A glutamate on one of the target's helices sits in the middle of this site, where the starting nanobody meets it with charged, polar and aromatic side chains. The target is a tryptophan synthase subunit beta like protein from Cellvibrionaceae.

Target sequence: MPYIKRDSQGNITELLDAPRTGDEERLPADNHEVVAFLNKGEDDAVLKELQNSDREIARVTEDLIYLLVNKQVILFTELPEPVQQKLLKRERLRSELSSNEVSFLDDEDTI

Starting nanobody: AVQLQASGGGFVQPGGSLRLSCAASGFISSRSSFGWFRQAPGKEREFVSYINLRDGNTYYADSVKGRFTISRDNSKNTVYLQMNSLRAEDTATYYCAKADHSFFTTEESDYDYWGQGTQVTVSS

Co-folded model of the target and the binder:
């Protein structure tokens, strides 16, 4: 049976295997509030993993555009103007990082 | 700020060779591109050659392909244009330019910094 702590609004904020301060509330593991808390924690972890995957997909997309443009499969100017501006902004930001950290991009593959 | 100095121009007979240099001052990111452009009297400036500092790839206008070679030194601060088998139509002021990105382009409006021109004259 877990021990729980609540915030000032009455929501469960922690599940503990043993009391930490000795005044924690003890509930059955099948209690509906305990189950809802555990499900929310799993949903938050899935959301975080989806966000990380989105960042990875964005990088793959940028590298694919670089490859296609620089192998002359497409022209840079064929990209929609908002796409061009986003790519150019990212190039400037990465150049600023290299300038500020002198040895930052020495011979490193940036894929 | 980046400053570019183009040099190496001169007079040469048809079939001759010249080597242009573009010396860059200031910080040159590996995510940079250099281009050579030229402008003959009474004509618009035109793309000649391109080098990508990120991947080392080169590109040439059809009119110079096989005769001109763009390269860089190990320091990445100087770009060269070796011009062989020169023709009268190669007579122009040659400009080097730098773009602050690593995407291939032949459009002069995409280049952020420009050197002073160096004159190349090919005449019999």
């Amino acid at each position: 049976m877990p021990y729980i702590k609540r915030d000032s609004q009455g929501n469960i904020t922690e599940l503990l295997d043993a009391p930490r301060t000795g005044d924690e509330e003890r509930l059955p593991a099948d209690n509906h509030e305990v189950v809802a808390f555990l499900n929310k924690g799993e949903d938050d972890a899935v959301l975080k993993e989806l966000q990380n995957s989105d960042r990875e997909i964005a990088r793959v997309t940028e590298d694919l555009i670089y490859l296609l443009v620089n192998k002359q499969v497409i022209l840079f100017t064929e990209l929609p103007e908002p796409v061009q501006q986003k790519l150019l902004k990212r190039e400037r930001l990465r150049s600023e990082l290299s300038s500020n950290e002198v040895s930052f991009l020495d011979d490193e593959d940036t894929i | 700020a980046v400053q570019l100095q183009a040099s190496g121009g001169g007079f040469v007979q048809p079939g001759g060779s010249l080597r242009l240099s573009c010396a860059a001052s200031g910080f040159i990111s590996s995510r940079s591109s250099f281009g050579w452009f030229r402008q003959a009297p009474g004509k618009e400036r035109e793309f000649v050659s391109y080098i990508n500092l990120r991947d080392g790839n080169t590109y040439y206008a059809d009119s110079v392909k096989g005769r001109f070679t763009i390269s860089r030194d190990n320091s990445k601060n100087t770009v060269y244009l070796q011009m062989n088998s020169l023709r009268a139509e190669d007579t122009a002021t040659y400009y080097c330019a730098k773009a602050d990105h690593s995407f291939f382009t032949t459009e002069e409006s995409d280049y952020d910094y420009w050197g002073q021109g160096t004159q190349v004259t090919v005449s019999s």

That glutamate is target Glu91. Numbering is sequential along each chain, with no antibody scheme. All substitutions are in the binder and are made on the baseline, the best design so far. Structures and binding effects alike are computed, and only experiments could confirm them.

## Round 1: Position 33

Problem: What would you expect from p.Ser33Ala in CDR1?

Solution: Expect weaker binding. Ser33 has no steady target contact, and the variant cannot be placed reliably, so contacts do not explain the cost of removing this hydroxyl.

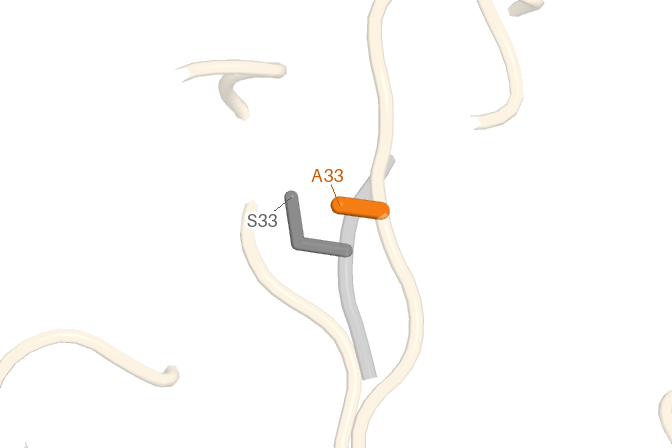
The p.Ser33Ala site, with no target residue close enough to draw; close-ups show old side chains gray, new ones orange and target residues blue. Here and below, any dashes link polar atoms that lie close in one sampled model; the text goes by what most predictions agree on, which may be fewer bonds.

## Round 2: Position 104

Problem: Would p.Phe104Tyr in CDR3 bind better or worse than the baseline?

Solution: Worse, by prediction. Phe104 rests against target Asn70 and Gln72, with a backbone hydrogen bond to Asn70. An added hydroxyl may fit poorly here, though the variant's position is uncertain.

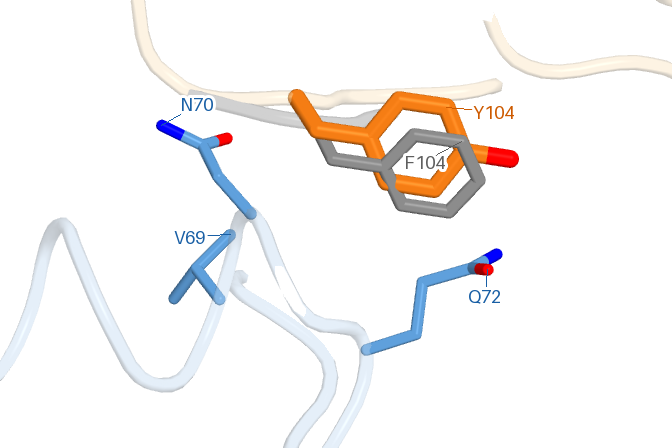
The p.Phe104Tyr site with target Val69, Asn70 and Gln72.

## Round 3: Position 54

Problem: Does binding rise after p.Arg54Tyr in CDR2?

Solution: No, predicted binding falls. Arg54 lies against target Tyr66, and the variant finds no convincing placement. A rigid, neutral ring may be a poor replacement for a flexible, positive chain.

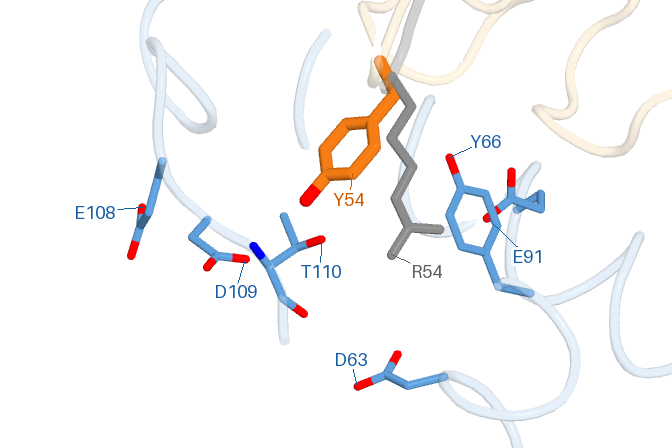
An overlay of p.Arg54Tyr on the baseline pose, with target Asp63 and Tyr66.

## Round 4: Hydroxyls in CDR3

Problem: What would you expect from p.His101Ser, p.Phe103Tyr and p.Phe104Tyr together?

Solution: Expect weaker binding. His101 touches target Leu88 and Glu91, while Phe103 nestles among target Ile65, Tyr66, Val69, Phe76, Leu87 and Glu91. The new contacts are unresolved. Although p.Phe104Tyr also loses alone, the blame cannot be apportioned.

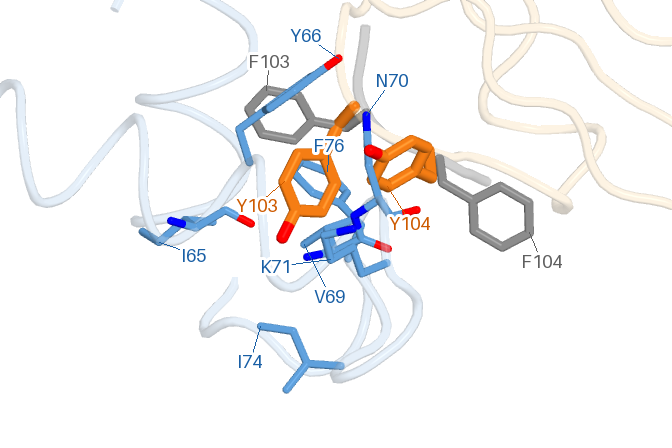
Overlaid p.Phe103Tyr and p.Phe104Tyr, with target Tyr66, Asn70 and Phe76.

## Round 5: Positions 31, 102 and 103

Problem: Would a variant with p.Arg31Trp, p.Ser102Met and p.Phe103Leu bind better or worse?

Solution: Worse than the baseline, as modelled. Target Glu91 forms a salt bridge with CDR1's Arg31 and a hydrogen bond with the binder's Ser102 hydroxyl. The substitutions remove that charge, that hydroxyl and the ring at 103. Any could matter, and no dependable structure separates them.

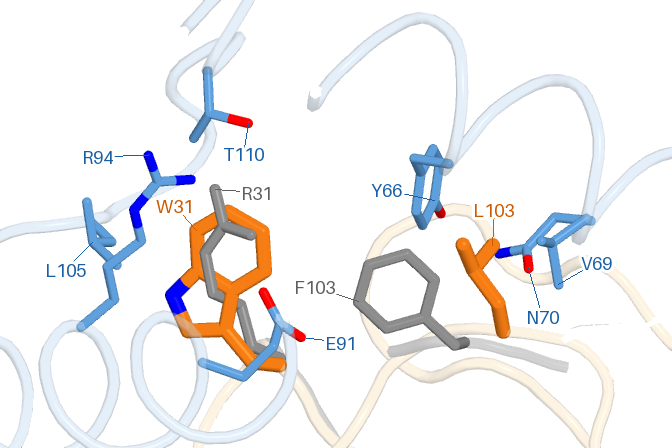
Overlaid p.Phe103Leu and p.Arg31Trp, with target Tyr66, Glu91 and Arg94.

## Round 6: Positions 33, 103 and 111

Problem: Does binding rise after p.Ser33Ala, p.Phe103Tyr and p.Tyr111Phe?

Solution: Yes, predicted binding rises, and all three enter the baseline. Tyr103 keeps the same target neighbours as phenylalanine, while positions 33 and 111 make no steady contact before or after. The contacts leave the gain unexplained. Notice that p.Ser33Ala loses alone yet belongs to a winning combination.

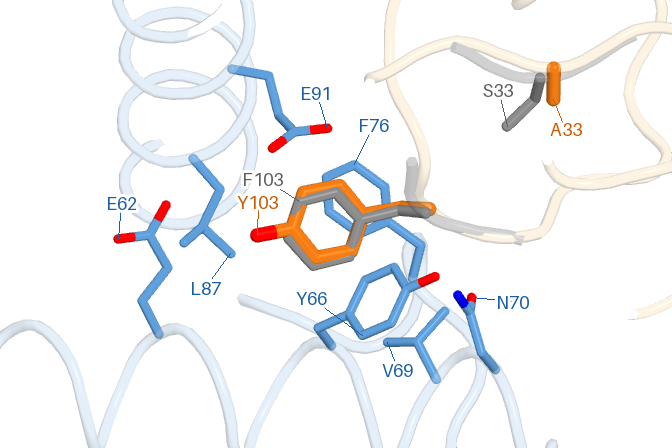
The p.Phe103Tyr and p.Ser33Ala sites with target Glu62, Tyr66, Phe76 and Leu87.

## Round 7: Position 106

Problem: What would you expect from p.Thr106Ser in CDR3?

Solution: Expect far weaker binding. Thr106 has no lasting target contact, and the variant's placement is unclear. Threonine's branched side chain might support the loop's shape, but the contacts offer no explanation.

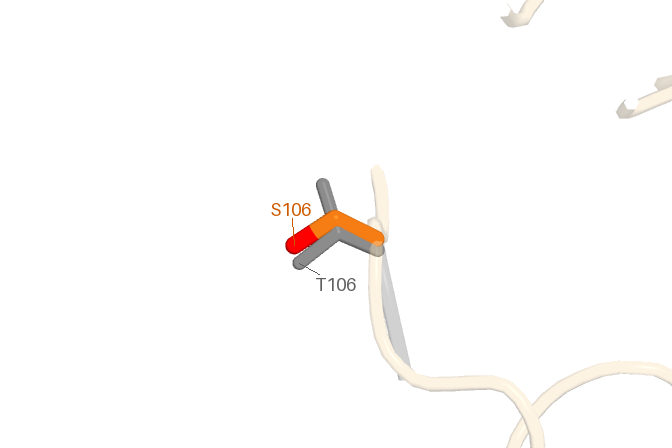
Overlaid p.Thr106Ser, with no target residue near enough to draw.

## Round 8: Positions 52, 100 and 103

Problem: Would the variant carrying p.Asn52Gln, p.Asp100Glu and p.Tyr103Phe bind the target better or worse than the baseline?

Solution: Far worse, by prediction. Asn52 in CDR2 hydrogen-bonds to target Tyr66, Asp100 grazes target Glu91, and Tyr103 occupies the largely hydrophobic patch. Lengthening two side chains and removing a hydroxyl may upset a close fit, though no trustworthy pose shows how.

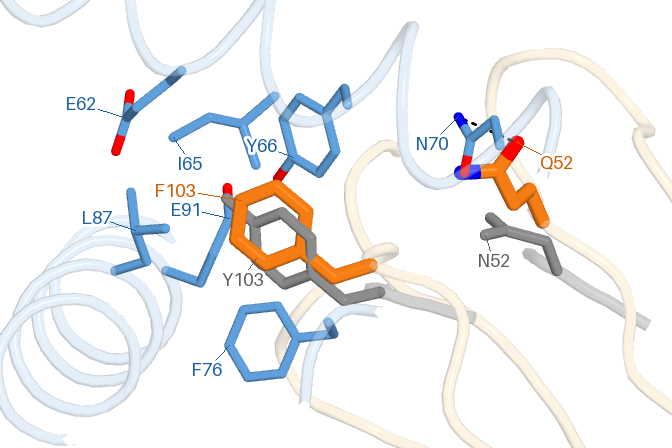
The p.Tyr103Phe and p.Asn52Gln sites with target Tyr66, Phe76 and Glu91.

## Round 9: Position 29

Problem: Does binding rise after p.Ser29Gly in CDR1?

Solution: Yes, computed binding rises, and Gly29 joins the baseline. Serine's hydrogen bond to target Ser95 disappears, and glycine only brushes target Ser95 and Val102. However, binder Phe27 now leans on Ser95, and binder Arg31 gains a backbone hydrogen bond to it. Glycine's flexibility may let its neighbours settle closer.

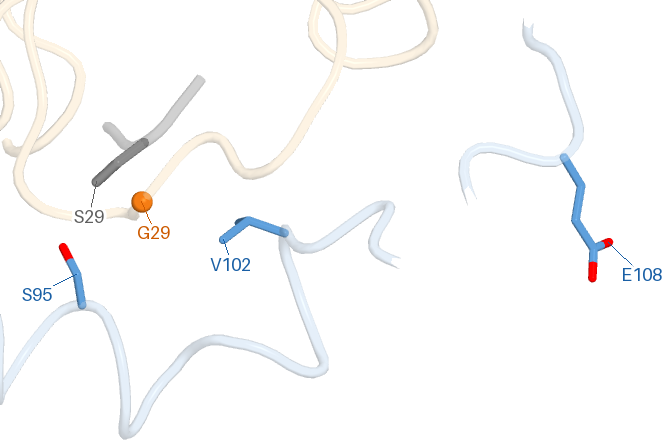
The p.Ser29Gly site with target Ser95, Val102 and Glu108.

## Round 10: Position 59

Problem: What would you expect from p.Tyr59Lys in CDR2?

Solution: Expect much weaker binding. Tyr59 lies against target Asn70 and Gln72 and hydrogen-bonds to the Asn70 backbone. Lysine's contacts cannot be established, but it probably cannot replace a flat ring with a well-positioned hydroxyl.

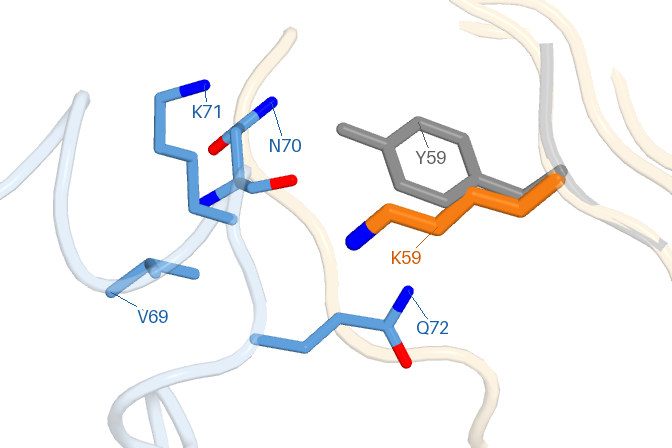
Overlaid p.Tyr59Lys, with target Asn70, Lys71 and Gln72.

## Round 11: Position 54 again

Problem: Would p.Arg54Phe bind better or worse than the baseline?

Solution: Far worse, as modelled. In this baseline, Arg54 forms a salt bridge with target Asp63 besides touching Tyr66. Phenylalanine cannot supply that charge and, like tyrosine earlier, yields no reliable arrangement.

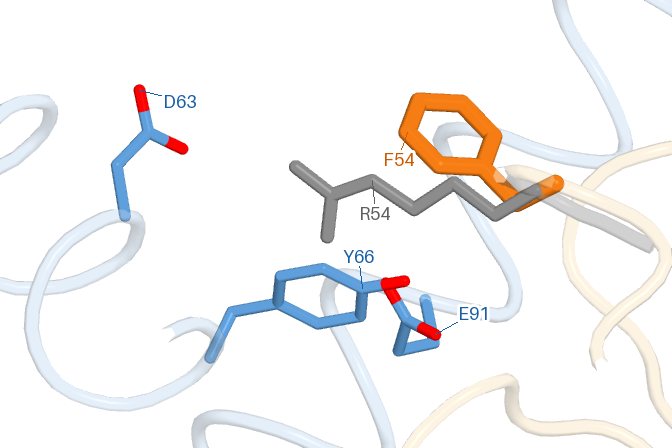
Overlaid p.Arg54Phe, with target Asp63, Tyr66 and Glu91.

## Round 12: Positions 31, 52 and 54

Problem: Does binding rise after p.Arg31Gln, p.Asn52Ala and p.Arg54Met?

Solution: No, predicted binding falls sharply. The substitutions remove the charges that pair with target Glu91 and Asp63, along with the amide that bonds to target Tyr66. These losses plausibly contribute, but the new geometry is uncertain and none of the three substitutions is tested alone.

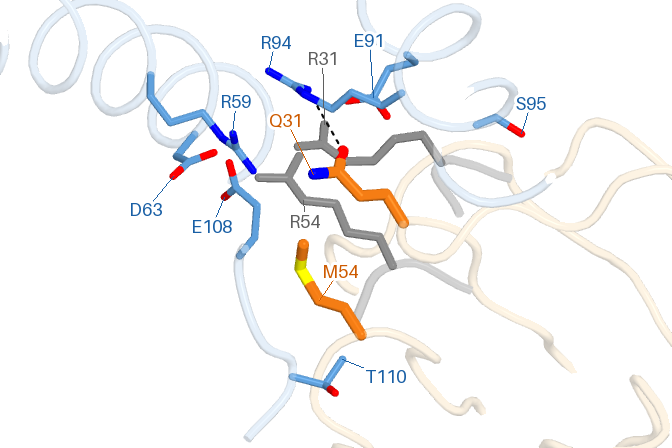
The p.Arg31Gln and p.Arg54Met sites with target Asp63, Glu91 and Arg94.

## Round 13: Positions 101 to 103

Problem: What would you expect from p.His101Asp, p.Ser102Arg and p.Tyr103Trp?

Solution: Expect far weaker binding. All three original residues touch target Glu91, and the variant has no clear docking position. Aspartate could repel that glutamate, while arginine and tryptophan could crowd the site.

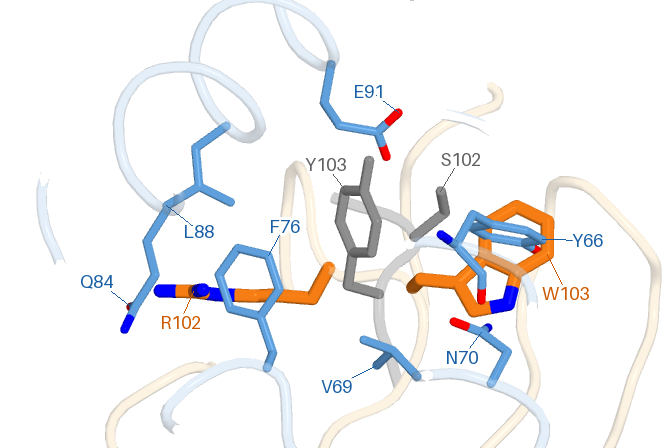
Overlaid p.Tyr103Trp and p.Ser102Arg, with target Tyr66, Phe76 and Glu91.

## Round 14: Position 110

Problem: Would p.Asp110Leu in CDR3 bind better or worse?

Solution: Far better, by prediction, and Leu110 enters the baseline. Aspartate only skims target Thr77, whereas leucine packs against target Phe76. Replacing a charge with a hydrophobic side chain probably covers more of the patch that binder Tyr103 already uses.

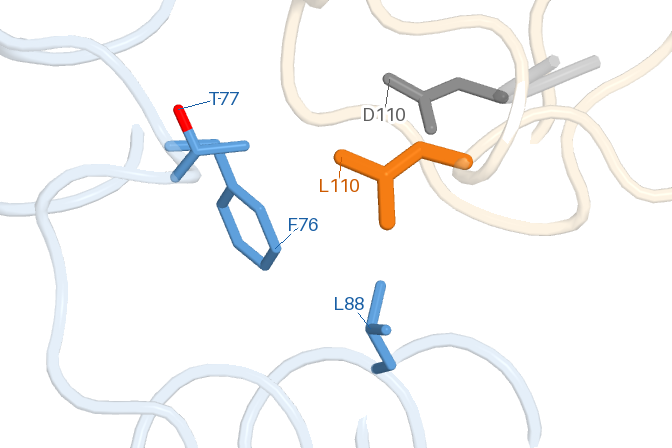
The p.Asp110Leu site with target Phe76, Thr77 and Leu88.

## Round 15: Position 102

Problem: Does binding rise after p.Ser102Phe?

Solution: No, computed binding falls. Phe102 keeps the backbone hydrogen bond to target Asn70 and reaches target Tyr66, but loses serine's hydrogen bonds to target Glu91. In CDR1, Phe27 gains contact with target Ser98, yet Ser30 and Arg31 lose backbone bonds to target Ser95, and Arg31 stops packing against Glu91. The added packing apparently cannot repay these losses.

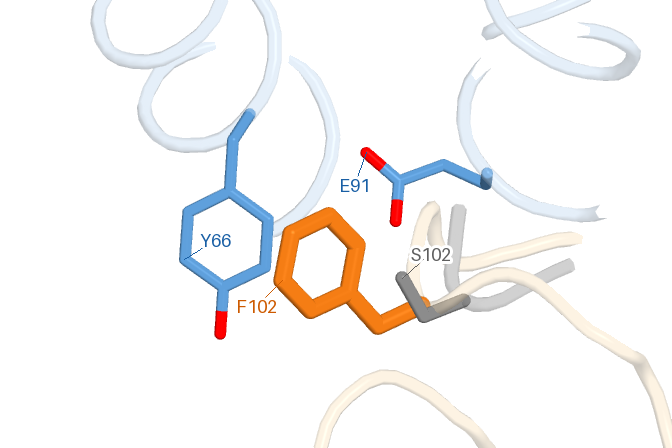
The p.Ser102Phe site with target Tyr66 and Glu91.

## Round 16: Position 100

Problem: What would you expect from p.Asp100His in CDR3?

Solution: Expect much weaker binding. Asp100 sits against target Arg92, whereas histidine touches target Phe76 and hydrogen-bonds to Glu91. New contacts need not mean improvement: a small, negative side chain beside the arginine may be worth more.

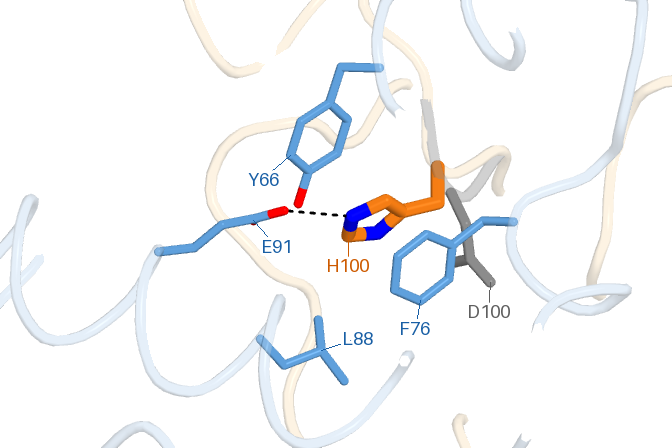
The p.Asp100His site, with the old binder overlaid on the new pose, beside target Phe76 and Glu91.

## Round 17: Position 100 again

Problem: Would p.Asp100Met bind better or worse than the baseline?

Solution: Far worse, as modelled. Methionine's contacts remain undetermined. Like histidine, it is larger than aspartate and offers target Arg92 no negative charge, so either size or charge could explain both results.

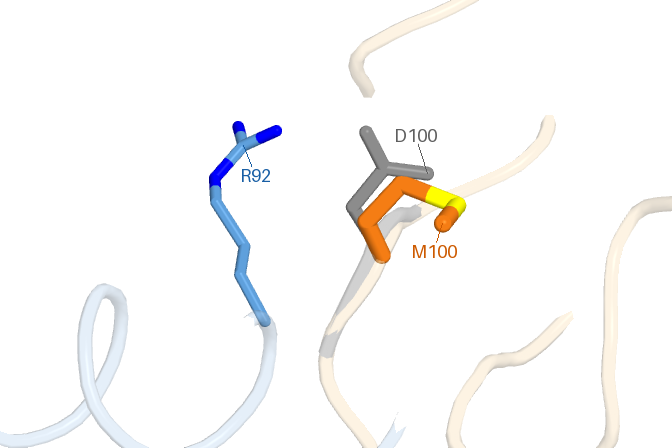
Overlaid p.Asp100Met, with target Arg92.

## What the target wants

The best design comes from round 14 and is predicted to bind far better than the start. It carries p.Ser29Gly, p.Ser33Ala, p.Phe103Tyr, p.Asp110Leu and p.Tyr111Phe, and its interface is modelled with confidence.

Final sequence: AVQLQASGGGFVQPGGSLRLSCAASGFIGSRSAFGWFRQAPGKEREFVSYINLRDGNTYYADSVKGRFTISRDNSKNTVYLQMNSLRAEDTATYYCAKADHSYFTTEESLFDYWGQGTQVTVSS

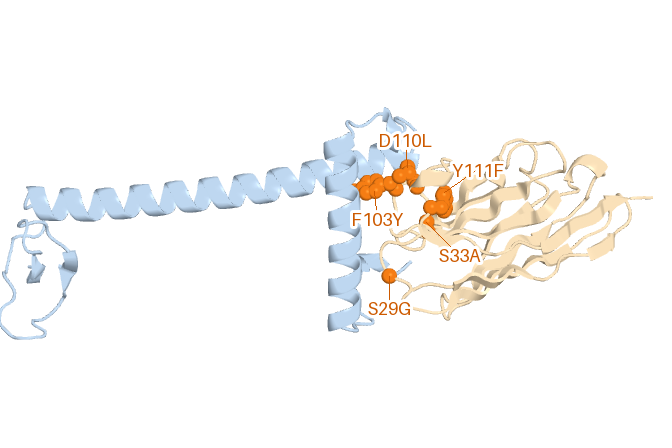
The whole final complex, with the target pale blue, the binder pale orange and side chains that differ from the start as orange spheres.

The predictions favor a CDR3 that covers the target's hydrophobic patch, with Tyr103 among target Ile65, Tyr66, Val69, Phe76 and Leu87, and leucine at binder position 110 against Phe76. Around target Glu91 they favor polar binder residues: positive Arg31, His101 and a small hydrogen-bonding Ser102. Target Arg92 is met by acids, with binder Asp100 against it and binder Asp112 forming a salt bridge.

Elsewhere, they favor keeping the rings of binder Tyr59 and Phe104 against target Asn70 and Gln72, and the polar binder residues Asn52, Arg54 and Asp55 around target Tyr66. Glycine at binder position 29 appears to help CDR1 meet target Ser95.

In the binder, they disfavor aromatic rings at 54, lysine at 59, larger uncharged residues at 100 and bulk at 102. Even the modest p.Phe104Tyr and p.Thr106Ser are predicted to weaken binding, the latter greatly.